# Shaping an antibody against an NfeD-like protein

The target is an NfeD-like C-terminal domain-containing protein, possibly just one domain of it.

Target sequence: MTPLIRYSLLQLPGLLLIASLGWWAWSSGWVSAGTAVALFLVWLLKDALLYPLYRPALERQVPCGGQALVGRHATVITALHPVGRVRVDGESWRARSAHGEPVPAGRGVRVIDAEGLTLTVEPID

The binder is an antibody Fv, starting as: VH: QVQLVQSGAEMKKPGASVKVSCKASGYTITDYDMHWVRQAPGQGLEWMGWIHRGDGNANYAQKFQDWVTMTRDTSINTAYMELRLRSDDTAVYYCARGVDKGSYQYFDDWGQGTLVTVSS VL: DIQMTQSPSFLSASVGDRVTITCRASQGIGSYLAWYQQKPGKAPKLLIYAASSLQRGVPSRFGGSGSGTEFTLTISSLQPEDFATYYCQQLYTLPWTFGPGTKVEIK

Structure prediction before any mutation:
């Protein structure tokens, strides 16, 4: 669902309220039809002008898997040959060596990539 | 020739701390991990943790997590293990050099051991 | 944690005998196993690494074999200097753990 569609759906309750108020004011004789339409267009313009400010929040992607850990240092818990486990920030993660090389437990590594919950690491010399 | 020389025997009471030193010669302690292993009298070997060669960060076995501190002083090529003692901590404490060969690690050189006796 | 066991706990053998010591891991550890010899009052000495590779300076009468969960240390012709306690150690996953030891005495 595009950010534009989500933004538009979030504006529907406000649009309905403003349209209802405009209809009531016109039918009660408080404003002309032209004035009611003008106010509705100003409200639509407000929504259009605010879209660029809200777009980054509506497009916000939640970090997934281990991508937030790229660049971090880790310690090999279970030997990588080529898949094993590492510890990053006190948590154990599944990991794979970057070039398929075996890496013994206890060795320091750096996270260079992640695919879901599996990290790709390389030894720190 | 690689050699690890440890500090002398200690006698302590429960609740006191002991700091065991391990001076390396024949290599630079930043080139290899340093491990600590203990052996209670008449018992087997128990791994306690290690100091990572690169950054000097210590990693402890869970059993010792809140009781032991491992440090090093690279200017005098010496590693240290400090332990807050309980009545069952009487043991010989060894430092050992961790060596990688290919994809395998092992402890190729050990200190002579330091007997720490805890008596009430 | 990976539990290591050894059998026998104690053995007596004569000089010249073939001696076999068994080490068992509670889960598969590949070939990430080392063997150490410890004489009374001394630090352990590395004999075998990577389950079967002989450490430099260790006599060729020592040999290691096995993978996965069962490993053996063999002394092909026992010598008087070989009576000691022998320990296996897994180095597959932290925390690294040792077997309880096998004491070898010469009759």
């Amino acid at each position: 669902m595009t950010p534009l569609i989500r933004y538009s759906l979030l504006q529907l309750p406000g649009l309905l309220l403003i349209a209802s108020l405009g209809w009531w004011a016109w039918s009660s004789g408080w404003v002309s039809a032209g004035t009611a339409v003008a106010l509705f267009l100003v409200w639509l313009l407000k929504d259009a002008l605010l879209y660029p400010l809200y777009r980054p929040a509506l497009e916000r992607q939640v970090p997934c898997g281990g991508q937030a850990l790229v660049g971090r240092h880790a310690t090999v818990i279970t030997a990588l040959h080529p898949v094993g486990r590492v510890r990053v920030d006190g948590e154990s993660w599944r990991a794979r060596s970057a070039h398929g090389e075996p890496v013994p437990a206890g060795r320091g590594v750096r996270v260079i990539d992640a695919e879901g919950l599996t990290l790709t690491v390389e030894p720190i010399d | 020739q690689v050699q690890l020389v440890q500090s002398g025997a200690e006698m302590k009471k429960p609740g006191a701390s002991v700091k065991v030193s391990c001076k390396a010669s024949g290599y630079t302690i930043t080139d290899y991990d340093m491990h600590w292993v203990r052996q209670a009298p008449g018992q087997g070997l128990e791994w306690m943790g290690w100091i990572h060669r690169g950054d000097g960060n210590a990693n402890y076995a869970q059993k010792f997590q809140d009781w032991v501190t491992m440090t090093r002083d690279t200017s005098i090529n010496t590693a240290y293990m400090e332990l807050r003692l309980r009545s069952d901590d009487t043991a010989v404490y060894y430092c050992a050099r961790g060596v990688d060969k290919g994809s395998y690690q092992y402890f190729d050189d050990w200190g002579q051991g330091t007997l720490v006796t805890v008596s009430s | 944690d990976i539990q290591m066991t050894q059998s026998p706990s104690f053995l007596s053998a004569s000089v010249g005998d073939r001696v076999t010591i068994t080490c068992r891991a509670s889960q598969g550890i590949g070939s990430y196993l080392a063997w150490y010899q410890q004489k009374p009052g001394k630090a352990p000495k590395l004999l075998i690494y990577a389950a079967s590779s002989l450490q430099r300076g260790v006599p060729s009468r020592f040999g290691g074999s096995g993978s996965g969960t069962e490993f053996t240390l063999t002394i092909s012709s026992l010598q008087p200097e070989d009576f000691a306690t022998y320990y296996c150690q897994q180095l597959y996953t932290l925390p690294w753990t040792f077997g309880p030891g096998t004491k070898v005495e010469i009759k």

The site consists of strands and loops, mainly within A74–H81 and P102–G108. Target residues have no prefix, while H: and L: mark the binder's heavy and light chains, each numbered sequentially. All structures and binding effects here are computed, and none has been tested experimentally. Each step mutates the incumbent, the best design so far.

## The light-chain loops and CDR-H2

How does L:T93S, in CDR-L3, change binding? Predicted binding stays about the same, and the incumbent remains. Serine keeps threonine's hydrogen bond and packing with T78 but loses its hydrogen bond to the I77 backbone, which therefore seems dispensable.

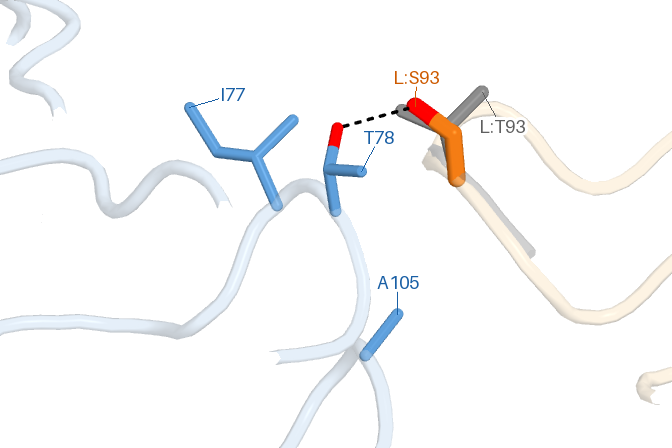
L:T93S beside I77, T78 and A105, with the old side chain gray, the new one orange and target residues blue. In every panel, a dashed line is a polar contact in that particular model; the text follows the consensus of the predictions, so the two can differ.

Does L:G30V, in CDR-L1, compromise binding? No, it is a large predicted improvement and is carried forward. Glycine makes no lasting contact, whereas valine rests against H81, and nearby L:Y32 gains a hydrogen bond to that histidine. The branched side chain may supply missing nonpolar surface while steadying H81 for its neighbor.

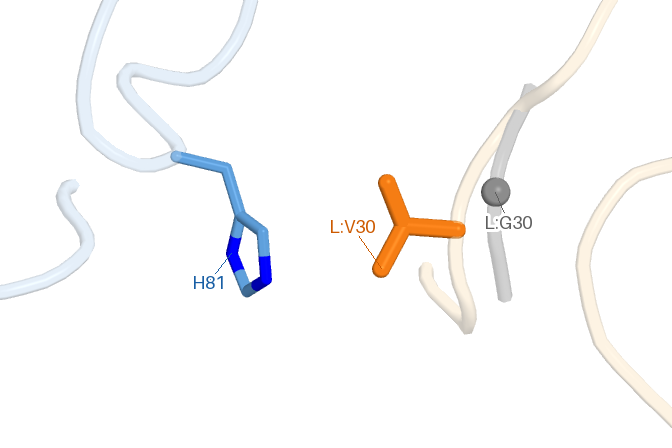
L:G30V beside target H81.

Does H:R53F, in CDR-H2, strengthen or weaken the complex? It greatly weakens the modeled complex, so arginine stays. H:R53 lies near the similarly charged R107, so removing it might look helpful. However, phenylalanine finds no stable contact, H:W50 loses its packing with T75, and H:H52 loses a hydrogen bond to D125. Arginine may help position the loop.

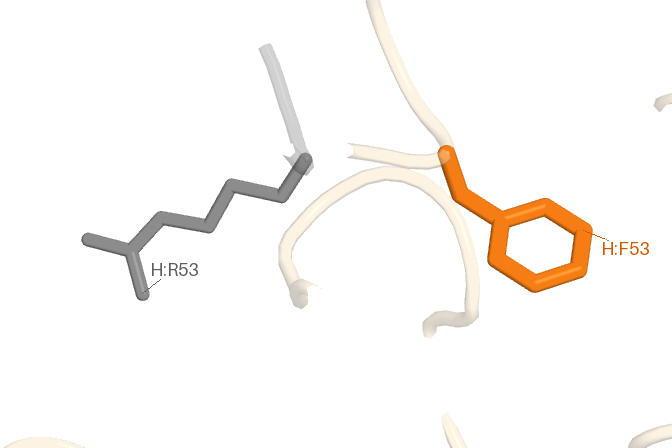
H:R53F, with the old binder laid onto the new pose and no target residue close enough to draw.

What does L:Y32K, in CDR-L1, do to binding? It sharply erodes predicted binding and is dropped. Tyrosine lies against A79 and H81 and hydrogen-bonds to the latter. The lysine variant cannot be placed reliably, so its contacts are unknown, but a flexible, charged chain is plausibly a poor substitute for that ring.

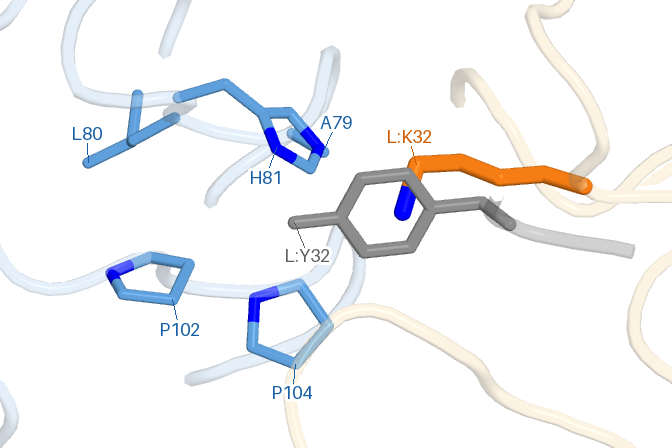
L:Y32K among target A79, L80, H81, P102 and P104.

## Along CDR-L3

Does L:L91I compromise binding relative to the incumbent? Yes, the predicted loss is large, and leucine stays. Both side chains only graze A105. Elsewhere, L:V30's packing and L:Y32's hydrogen bond with H81 disappear, H:H52 switches from D125 to T75, and H:W50 gains a hydrogen bond to the G106 backbone. Branching nearer the backbone may shift the binder at the expense of H81.

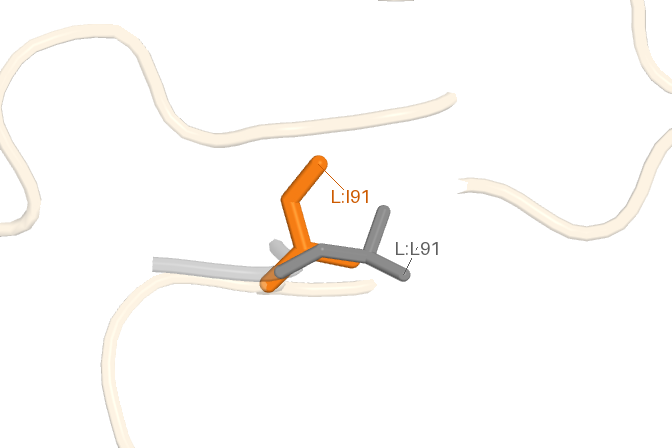
L:L91I, with no target residue close enough to draw.

Is the complex stronger or weaker with L:T93K? It is predicted to be weaker, so threonine remains. Lysine still touches T78 but loses the hydrogen bonds to T78 and the I77 backbone. Since serine keeps the T78 bond and is tolerated, a short hydroxyl-bearing side chain appears to suit this spot.

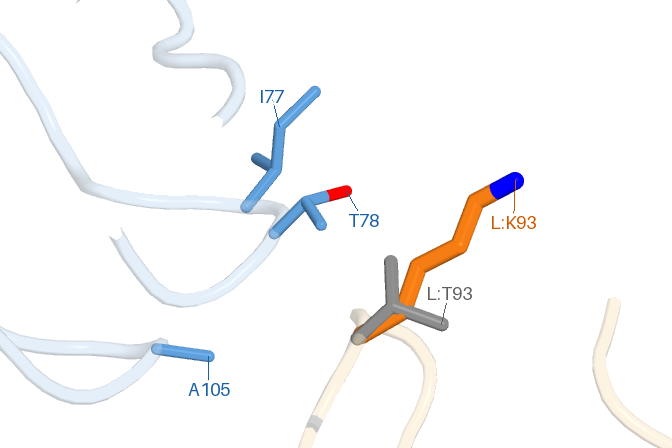
L:T93K beside target I77, T78 and A105.

How does L:Y92K affect binding? Predicted binding falls steeply, and the mutation is discarded. Tyrosine covers T78 and A79, while its backbone hydrogen-bonds to that of A79. With lysine, no dependable arrangement emerges. Lysine could in principle make the same backbone bond, so lost ring packing or added charge is the likelier cause.

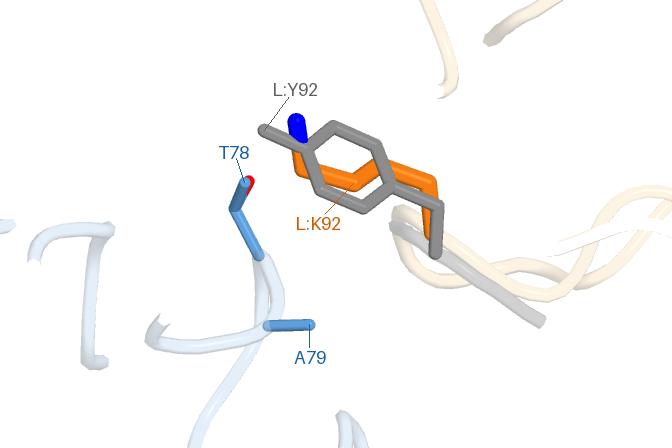
L:Y92K beside target T78 and A79.

## CDR-H3 and the surrounding loops

Does H:D100E, in CDR-H3, impair binding? No, it improves predicted binding and joins the incumbent. Aspartate scarcely reaches P104 and R107, whereas glutamate packs against both and forms a salt bridge with R107. The extra methylene probably brings the charge within range. H:Q105 also gains packing with P104 and a hydrogen bond to the A105 backbone, although L:W96 loses contact with G106.

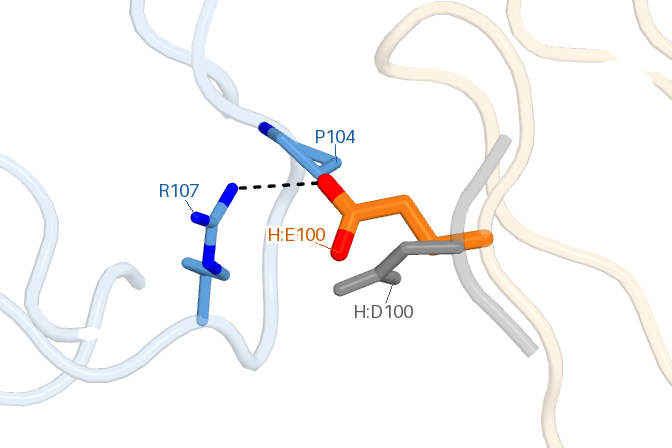
H:D100E beside target P104 and R107.

Do H:S103V, L:V30I, L:Y32H and L:L91W together strengthen or weaken the complex? They weaken it in the prediction, and none is kept. H:V103 still touches P102 but lacks serine's hydrogen bond to its backbone. L:H32 keeps the H81 hydrogen bond without tyrosine's packing against A79 and H81. L:I30 still meets H81, and L:W91 only skims A105. Elsewhere, H:E100 leaves P104 while L:W96 regains G106. The lost contacts may explain the decline, but no single mutation can be blamed.

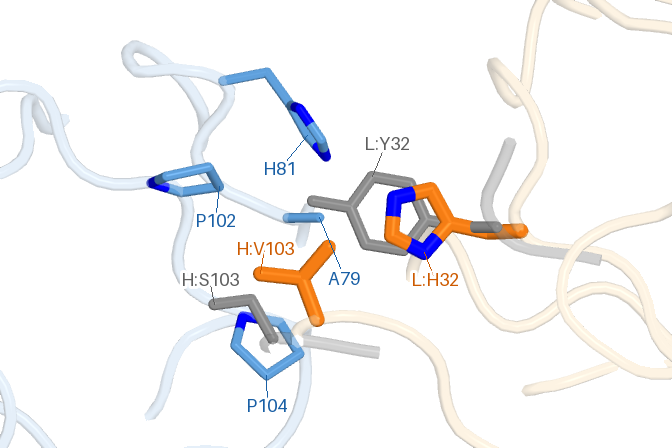
L:Y32H and H:S103V with target A79, H81, P102 and P104.

How does L:L94I, in CDR-L3, change binding? It boosts predicted binding and is adopted. Both residues pack against I77 and share a backbone-to-backbone hydrogen bond with it, so their own contacts do not explain the gain. L:W96 recovers its packing with G106, which suggests a subtly better fit of the loop.

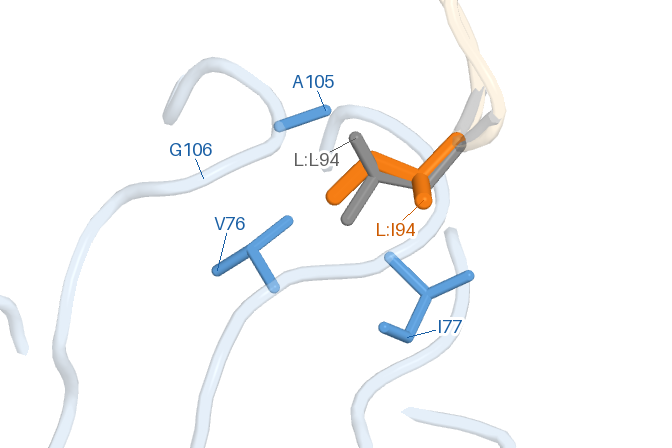
L:L94I among target V76, I77, A105 and G106.

Does combining H:R53H, H:E100K, L:Y32D and L:L91H compromise binding? Yes, severely according to the prediction, and the incumbent stands. The variant's placement is too uncertain to assign contacts. H:E100K puts a positive charge where glutamate pairs with R107, and L:Y32D removes a ring that meets A79, H81 and P104. Either could hurt, as could replacing H:R53 near R107 or L:L91 near A105.

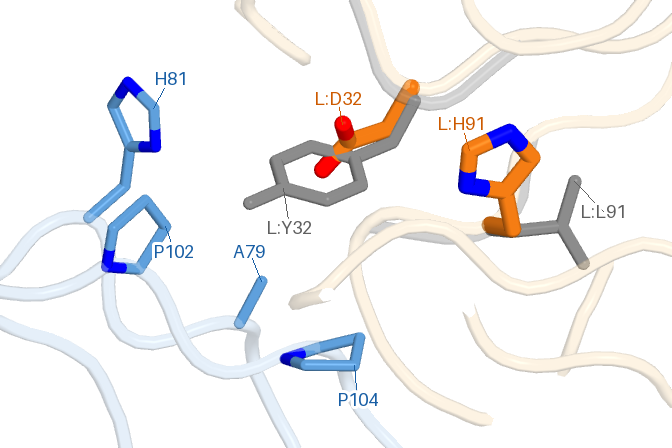
L:Y32D and L:L91H, with the variant laid onto the earlier design's pose, near target A79, H81, P102 and P104.

## CDR-H2 and the light-chain contacts

Does H:W50F, in CDR-H2, strengthen or weaken the complex? It is predicted to do neither, so the incumbent is unchanged. Tryptophan spans T75 and G106, while phenylalanine reaches only G106. The smaller aromatic ring seems sufficient.

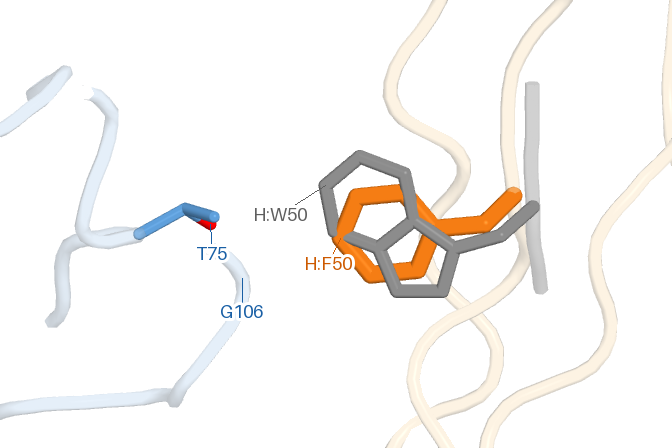
H:W50F beside target T75 and G106.

What do H:H52E, H:A58T, L:V30S and L:I94V together do to binding? They greatly erode predicted binding and are set aside. In the incumbent, H:H52 brushes G106 and G108, H:A58 has no persistent contact, L:V30 meets H81, and L:I94 packs and hydrogen-bonds with I77. The variant yields no trustworthy pose. Smaller light-chain side chains might sacrifice packing, but the cause remains unresolved.

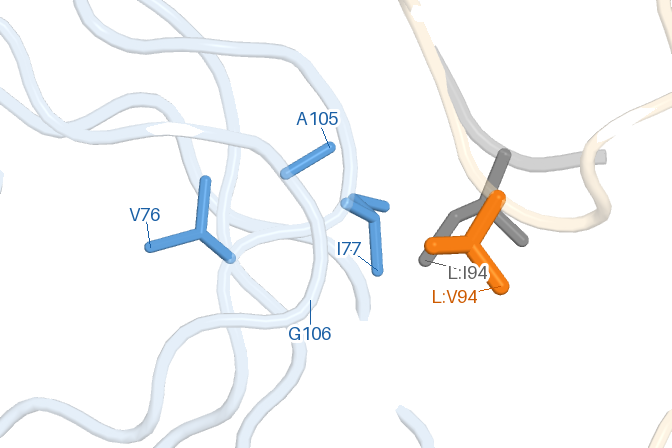
L:I94V among target V76, I77, A105 and G106.

Does L:V30I alone compromise binding? No, it roughly matches the incumbent in predicted binding, and valine stays. Both side chains lean on H81, so the extra carbon appears to add little. This also makes L:V30I a less likely culprit in the earlier combined step that includes it.

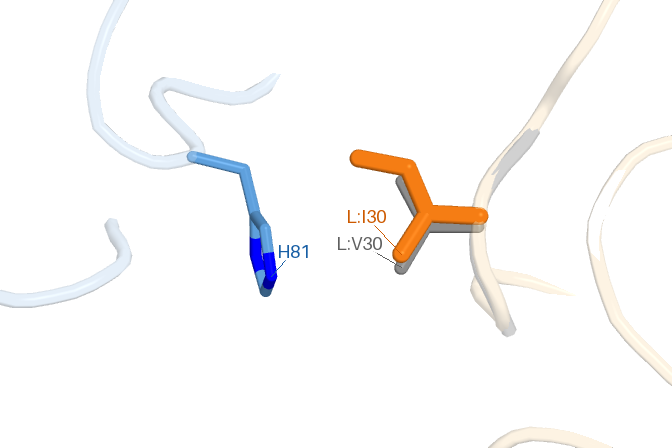
L:V30I beside target H81.

Do H:W50F, H:H52R, H:S103A and L:W96F together strengthen or weaken the complex? They strengthen the modeled complex, and all are kept. Where histidine only brushes the target, H:R52 hydrogen-bonds to T75 and the G106 backbone and lies along R107 and G108. The others give up contacts: H:F50 keeps G106 but loses T75, H:A103 touches P102 without the hydrogen bond, and L:F96 keeps A105 but loses G106. H:Q105 also leaves P104. Arginine's reach and hydrogen-bond donors could outweigh these losses, but no step isolates its effect.

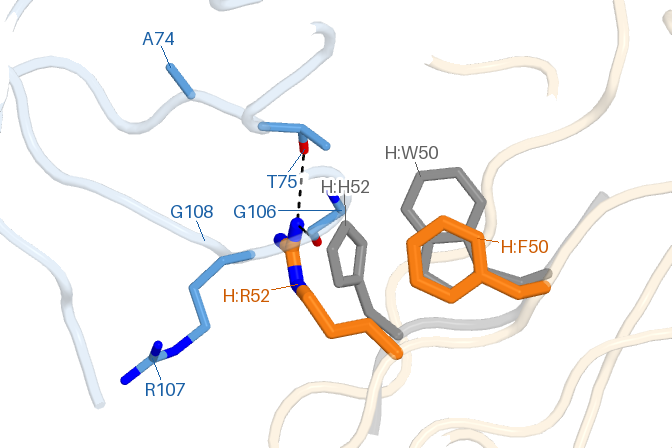
H:H52R and H:W50F with target A74, T75, G106, R107 and G108.

## The whole interface

The best design carries H:W50F, H:H52R, H:D100E, H:S103A, L:G30V, L:L94I and L:W96F. It is predicted to bind far better than the start, with a confidently modeled interface.

Its sequence: VH: QVQLVQSGAEMKKPGASVKVSCKASGYTITDYDMHWVRQAPGQGLEWMGFIRRGDGNANYAQKFQDWVTMTRDTSINTAYMELRLRSDDTAVYYCARGVEKGAYQYFDDWGQGTLVTVSS VL: DIQMTQSPSFLSASVGDRVTITCRASQGIVSYLAWYQQKPGKAPKLLIYAASSLQRGVPSRFGGSGSGTEFTLTISSLQPEDFATYYCQQLYTIPFTFGPGTKVEIK

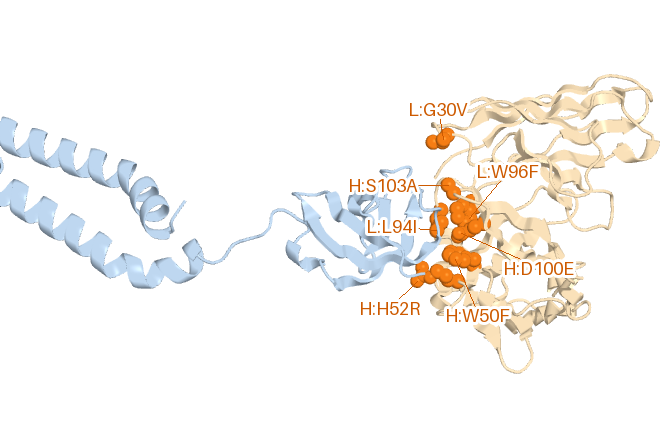
The final complex, with the target pale blue, the binder pale orange and side chains that differ from the start as orange spheres.

Along I77–H81, the predictions favor nonpolar packing supported by hydrogen bonds. That means valine or isoleucine at L:30 against H81, tyrosines at L:32 and L:92 around A79, threonine or serine at L:93 for T78, and isoleucine at L:94 against I77.

Along P102–G108, they favor glutamate at H:100, long enough to pair with R107. As a group, they also favor arginine at H:52, phenylalanines at H:50 and L:96, and alanine at H:103.

They disfavor lysine at L:32, L:92 or L:93, isoleucine in place of L:L91, and phenylalanine in place of H:R53. Those last two residues appear worth keeping, even though one hardly touches the target and the other sits near a like charge.